Interviewer: The target is prephenate dehydrogenase from Gammaproteobacteria: MNDTQRQTVLAHLRDSLKAAYQQALDADTRLDALASENLAQFESVLKTGSGFTVEAVRFKPYVEELGQDLVALEASEAFAADLEPLARKLALLLQTLARFKATA

The starting binder is a nanobody, numbered sequentially along its chain: QLQLVETGGGLVKPGGSLRLSCVVSGFSISKYEMAWVRQAPGKELEWVSSILTRIGAEYYEDSVKGRFTISTDNAKNTLYLQMSSLKPEDTAVYYCARVEDDYDSPYGYKAHWGQGTQVTVSS

Folding the sequences together gives this model.
Amino acid sequence: MNDTQRQTVLAHLRDSLKAAYQQALDADTRLDALASENLAQFESVLKTGSGFTVEAVRFKPYVEELGQDLVALEASEAFAADLEPLARKLALLLQTLARFKATA
Amino acid sequence: QLQLVETGGGLVKPGGSLRLSCVVSGFSISKYEMAWVRQAPGKELEWVSSILTRIGAEYYEDSVKGRFTISTDNAKNTLYLQMSSLKPEDTAVYYCARVEDDYDSPYGYKAHWGQGTQVTVSS
């Protein structure tokens, strides 16, 4: 992968993460409202085996982990190998956020 | 020691503009999620805007989108909130907050607050 291709991919990942940040904070606001009503006790918002190191009952910590992953990818000497797990985790987070929005 | 000091509040007429500043000492704002929250008289705290500085991601609550802009100046270790088209409902004490991960909490984070700066929007 040449430098132009790498920068294009990084730009798309950054834009997706910016969108994920907005969506995660909206979702977490909803989760806070549900918790304040004493109507829910929450499990982690992503299941075991997700590829994330963090396990949290809110979405924002997952975006922070991906932010760290993106910074590491920018400096990576193994770009393609490091890209694959980041892209998979991001896709899963975005899918989960979309499902949460549709059902909350 | 860790300090967050908000300034730039004041009395302004509807439609006016203000820029809030939060000068930070004891930590680097570039390493943390930073937020502006506000509390109107007799109301709960409201998350207004935040920035995840690691990637430059910004959040705005719906009522301030297009009117408020969050930004940082890392050289001055300062967080800003540029407010325009101010409305009476924006009247509140505005707090600068550092948000950090707290994996001992089921919510995954906690916040440290400044002392606040009063914004009053009135004719």

Designer: All structures and outcomes here are computed rather than measured, and real binding may differ.

Interviewer: The first mutant has isoleucine in place of Ser50, glutamate in place of Tyr59, tyrosine in place of Val99 and aspartate in place of Tyr107. On the target, the original serine hydrogen-bonds to Tyr21, the valine grazes Lys60, and the tyrosines meet the Tyr21 helix and Arg58. Stronger or weaker?

Designer: Predicted far weaker, with no reliable pose to single out a cause.

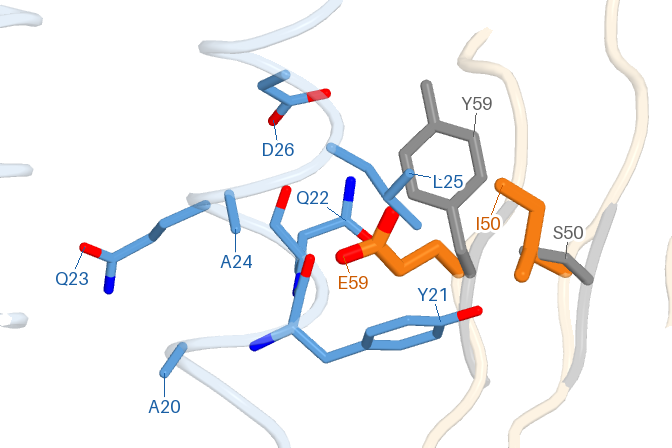
Binder replacements Glu59 and Ile50 (orange, old side chains gray) are overlaid on the earlier pose near target Tyr21 and Asp26 (blue). Here and below, any dashes link polar atoms that lie close in one sampled model; some don't hold up in repeat predictions, and the text doesn't count them.

Interviewer: Keep or toss threonine in place of Glu58, which grazes target Tyr21 and Gln22?

Designer: Toss here; predicted binding worsens sharply. The pose becomes uncertain, which such faint contacts don't explain.

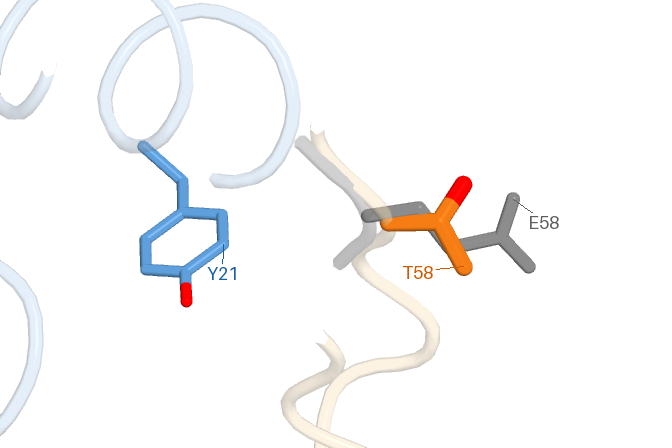
Threonine in place of Glu58, overlaid near target Tyr21.

Interviewer: Binder Glu33 hydrogen-bonds to target Tyr21 and salt-bridges target Lys60. How does valine in its place change affinity?

Designer: Probably lowers it greatly. No dependable pose emerges, plausibly because valine can make neither polar interaction.

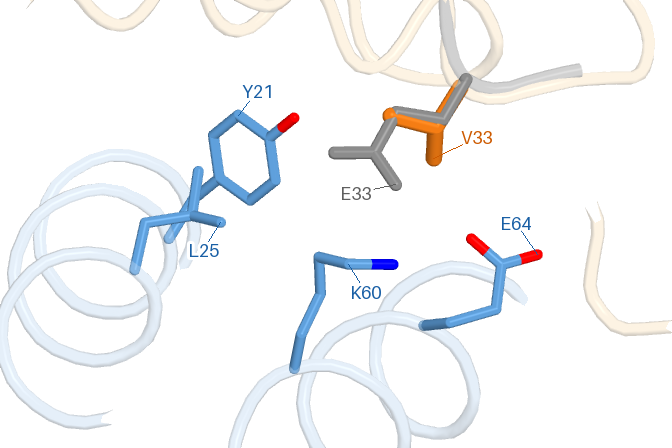
Valine in place of Glu33, overlaid near target Tyr21 and Lys60.

Interviewer: Assume glutamine in place of Glu33, phenylalanine in place of Leu52, serine in place of Arg54 and leucine in place of Ile55. The originals' target partners include Lys60, Tyr21, Glu64 and Leu17, respectively. Is binding predicted to drop?

Designer: Yes, steeply, and placement is uncertain. Removing two salt bridges may contribute.

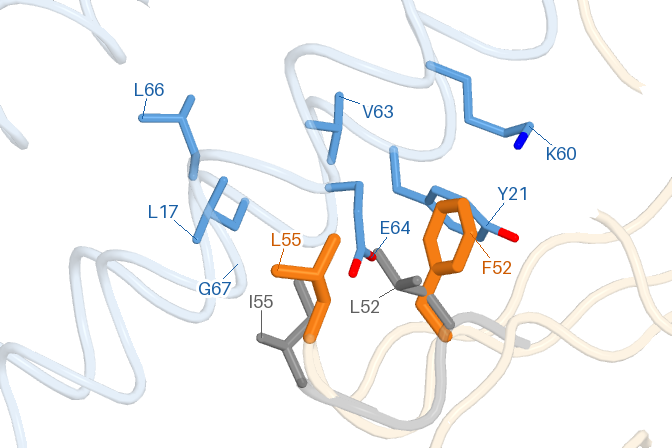
Binder replacements Leu55 and Phe52, overlaid near target Leu17 and Tyr21.

Interviewer: Take glutamine in place of Arg54, glycine in place of Ala57, threonine in place of Glu58 and valine in place of Ala111. The arginine pairs with target Glu64 and binder Ala57 rests against target Lys18 and Tyr21; the others touch little. Up, down or flat?

Designer: Far down in the prediction, without a settled pose. Binder Thr58, already damaging alone, could suffice.

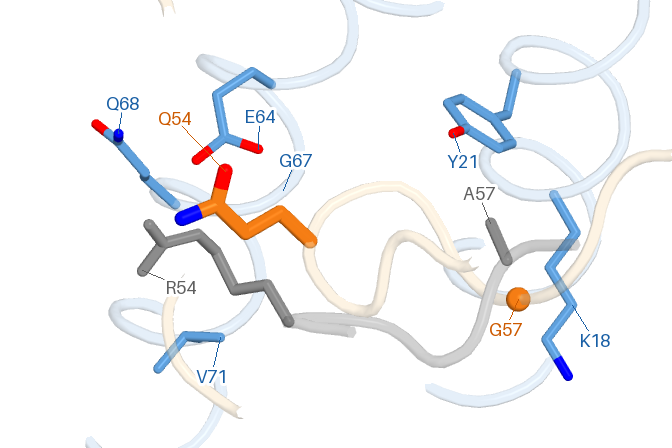
Binder replacements Gln54 and Gly57, overlaid near target Lys18 and Glu64.

Interviewer: Consider serine in place of Arg54, valine in place of Ile55, arginine in place of Tyr59 and leucine in place of Val99. The originals meet target Glu64, Leu17, Tyr21 and, faintly, Lys60, respectively. A step backward?

Designer: Yes, a large predicted one. The binder has no clear placement, perhaps from disturbed packing along both target helices.

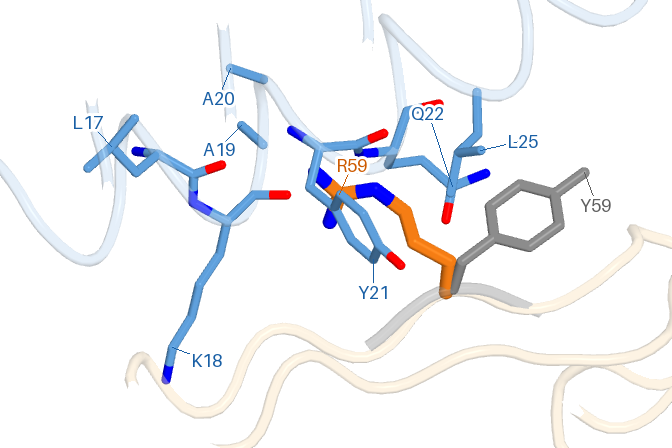
Arginine in place of Tyr59, overlaid near target Tyr21 and Leu25.

Interviewer: Is the binder stronger or weaker with arginine in place of Tyr107, which leans on target Arg58?

Designer: Predicted stronger, so this becomes the current lead. The new arginine finds no steady partner and binder Tyr109 leaves target Lys60, so the contacts don't explain the gain.

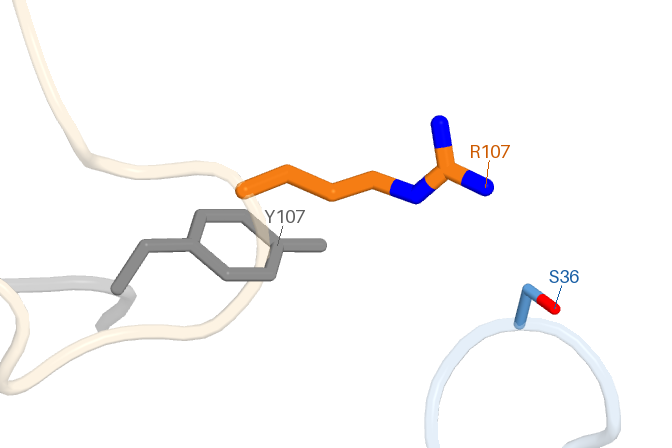
Arginine in place of Tyr107 near target Ser36, with the old binder overlaid on the new pose.

Interviewer: Keep or toss serine in place of Glu33, threonine in place of Ile55, asparagine in place of Gly56 and tyrosine in place of Ala57? Between them, the originals touch target Leu17, Lys18, Tyr21, Lys60 and Gly67.

Designer: Toss; modelled binding falls far below the current lead's, with no trustworthy pose. A missing salt bridge and crowding at binder position 57 are possible causes.

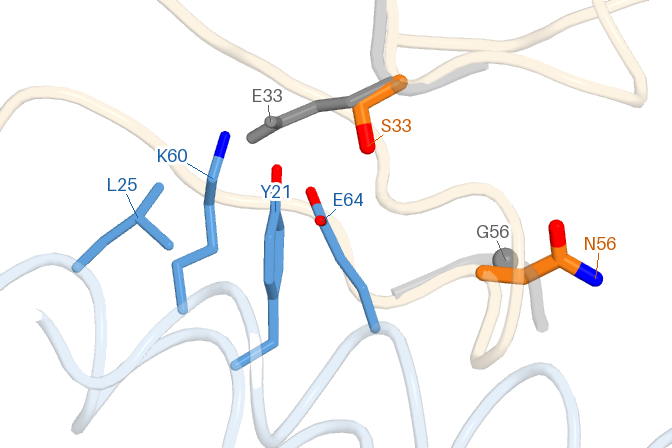
Binder replacements Ser33 and Asn56, overlaid with target Tyr21 and Lys60 shown.

Interviewer: Take aspartate in place of Glu33, lysine in place of Arg54, histidine in place of Tyr59 and phenylalanine in place of Tyr103. The originals' target contacts include Tyr21, Val71, Asp26 and Pro61, respectively. How does affinity change?

Designer: It probably falls. Both new rings preserve their contacts, but the aspartate loses target Tyr21 while still pairing with target Lys60, and the lysine only skims the surface. Reach and shape may matter alongside charge.

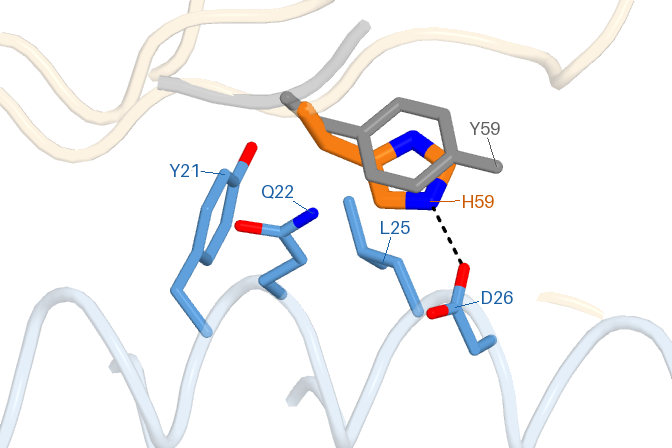
Histidine in place of Tyr59, beside target Tyr21 and Asp26.

Interviewer: Assume aspartate in place of Gly56, which brushes target Lys18. Is binding predicted to drop?

Designer: No, it should stay about level, and the current lead stands. The aspartate also just brushes that lysine, apparently adding little.

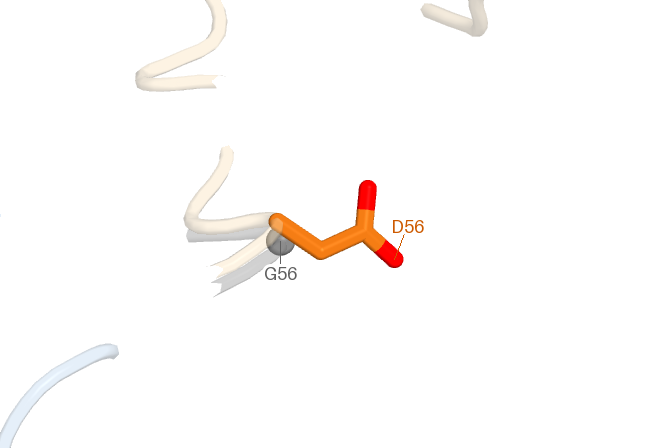
Aspartate in place of Gly56, with no target residue close enough to draw.

Interviewer: Up, down or flat for phenylalanine in place of Leu52, leucine in place of Arg54, glutamine in place of Ala57 and isoleucine in place of Tyr59? The arginine lies against target Gln68 and Val71; the others surround target Tyr21.

Designer: Sharply down, as computed, with an unresolved pose. Reshaping three neighbours of that ring may spoil the fit.

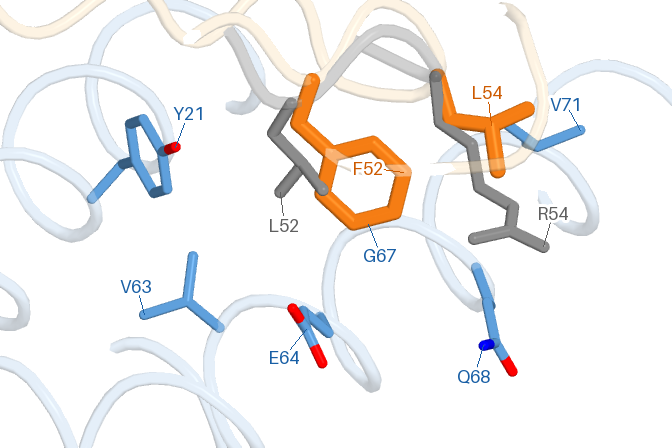
Binder replacements Leu54 and Phe52, overlaid near target Tyr21 and Val71.

Interviewer: Binder Ala57 nestles against target Lys18 and Tyr21. Would phenylalanine in its place be a step backward?

Designer: Yes, predicted binding worsens greatly. The ring reaches target Leu17, but binder Ile55 loses that contact and binder Arg54 loses target Gln68. The bulk seems to displace its neighbours.

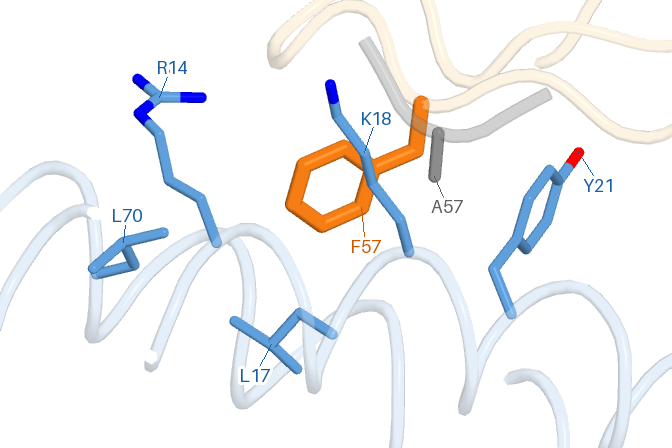
Phenylalanine in place of Ala57, beside target Leu17, Lys18 and Tyr21.

Interviewer: Consider isoleucine in place of Glu33, lysine in place of Leu52, glutamate in place of Gly56 and aspartate in place of Glu100. The first two originals press against target Tyr21; the others touch little. Stronger or weaker?

Designer: Predicted much weaker, with no convincing pose. Removing a salt bridge while putting charge at a hydrophobic contact could explain it.

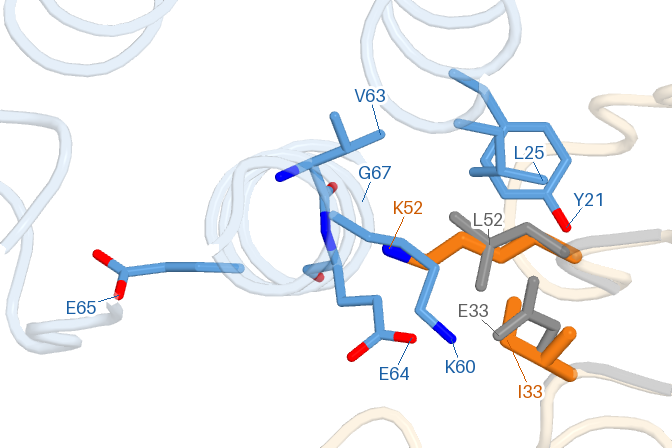
Binder replacements Ile33 and Lys52, overlaid near target Tyr21, Lys60 and Glu64.

Interviewer: Keep or toss aspartate in place of Gly56, threonine in place of Glu58, asparagine in place of Asp101 and valine in place of Ala111? Binder Asp101 sits against the similarly negative target Glu64; the others touch little.

Designer: Keep; predicted binding improves, and all four enter the current lead. Binder Asn101 only grazes target Glu64 and Gln68. The backbone of binder Tyr60 gains a hydrogen bond to target Gln22, while binder Tyr59 loses one to target Asp26. Reduced repulsion may help, but no replacement earns individual credit. Why the threonine is tolerated here is unclear.

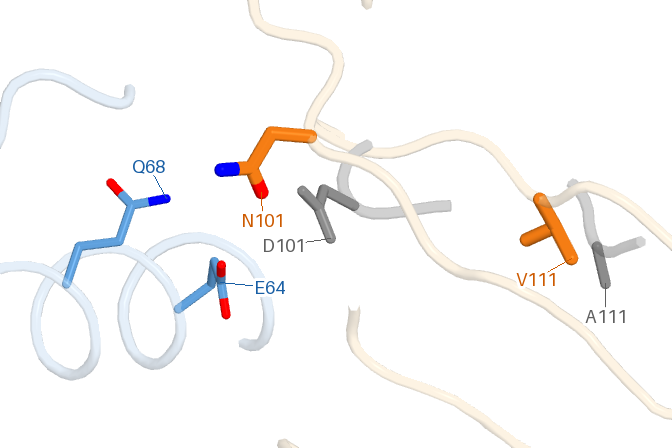
Binder replacements Asn101 and Val111, with target Glu64 and Gln68.

Interviewer: Take leucine in place of Ser50, asparagine in place of Leu52, serine in place of Arg54 and glutamine in place of Tyr109. The first two originals hold target Tyr21, the arginine pairs with target Glu64, and the tyrosine covers target Arg58, Lys60 and Pro61. How does affinity change?

Designer: It probably plunges. The hydrogen bond from binder position 50, the arginine's salt bridge and much packing disappear, and these losses likely add up.

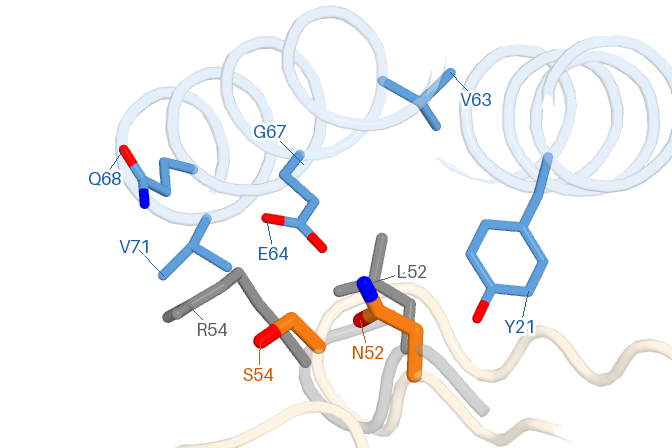
Binder replacements Ser54 and Asn52, near target Tyr21, Glu64 and Val71.

Interviewer: Assume arginine alone in place of Tyr59, which lies along target Tyr21, Gln22 and Leu25. Is binding predicted to drop?

Designer: Yes, a drop is expected. The arginine hydrogen-bonds to target Gln22 and salt-bridges target Asp26, but gives up target Tyr21, and binder Arg54 loses its salt bridge. The new polar contacts apparently cannot compensate.

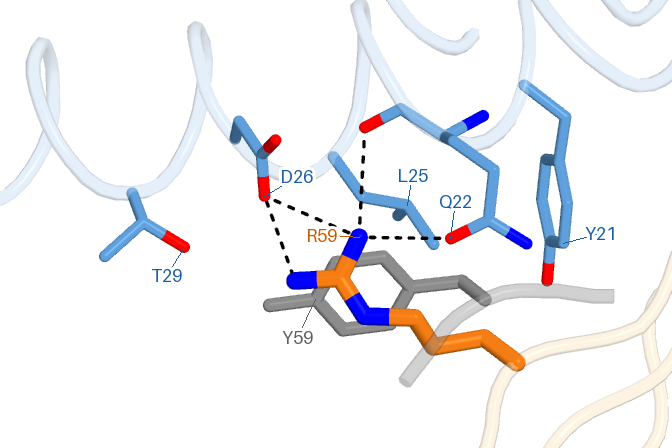
Arginine in place of Tyr59, beside target Tyr21, Gln22 and Asp26.

Interviewer: Binder Arg54 salt-bridges target Glu64 and stretches across target Gly67, Gln68 and Val71. With glutamine in its place: up, down or flat?

Designer: Down, by prediction. Glutamine makes only glancing contacts, probably lacking the necessary length and charge, although binder Asn101 gains a hydrogen bond to target Glu64.

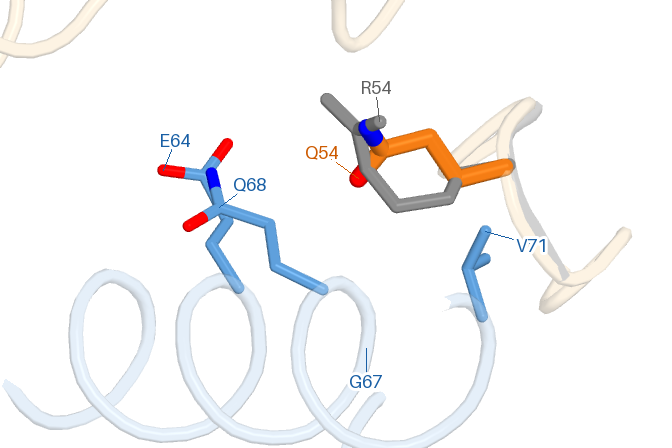
Glutamine in place of Arg54, near target Glu64, Gln68 and Val71.

Interviewer: Which mutant ranks best overall?

Designer: The binder carrying Asp56, Thr58, Asn101, Arg107 and Val111, predicted to bind far better than the start: QLQLVETGGGLVKPGGSLRLSCVVSGFSISKYEMAWVRQAPGKELEWVSSILTRIDATYYEDSVKGRFTISTDNAKNTLYLQMSSLKPEDTAVYYCARVENDYDSPRGYKVHWGQGTQVTVSS

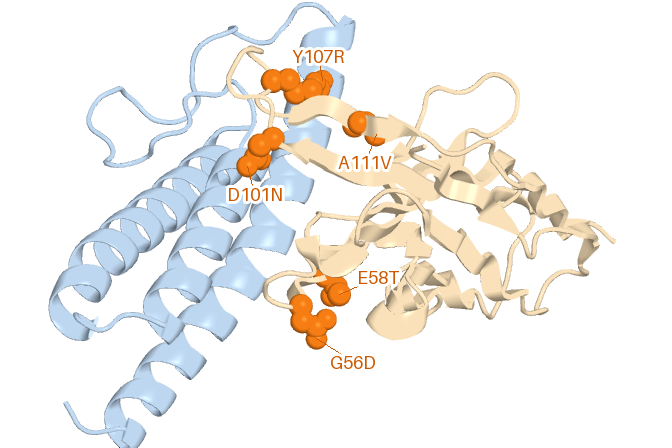
The final complex, with the target pale blue, the binder pale orange and the changed side chains as orange spheres.

Interviewer: What does this target want from a binder?

Designer: The predictions favor enclosing target Tyr21 with hydrogen bonds from binder Glu33 and Ser50 and packing from binder Leu52, Ala57 and Tyr59. Single replacements in the binder support glutamate at 33, a small side chain at 57, an aromatic ring at 59, and arginine at 54 to reach target Glu64. Evidence for binder Ser50, Leu52 and the hydrophobic Ile55 comes only from contacts and combined replacements.

In the best model, binder Tyr103, Pro106 and Tyr109 cover the target stretch from Val54 to Pro61, and binder Arg107 pairs with target Asp32. A neutral residue at binder position 101 may suit the neighbouring target Glu64. The predictions discourage bulk at binder position 57, shortening at 33 or 54, and trading away contact with target Tyr21 for a new salt bridge.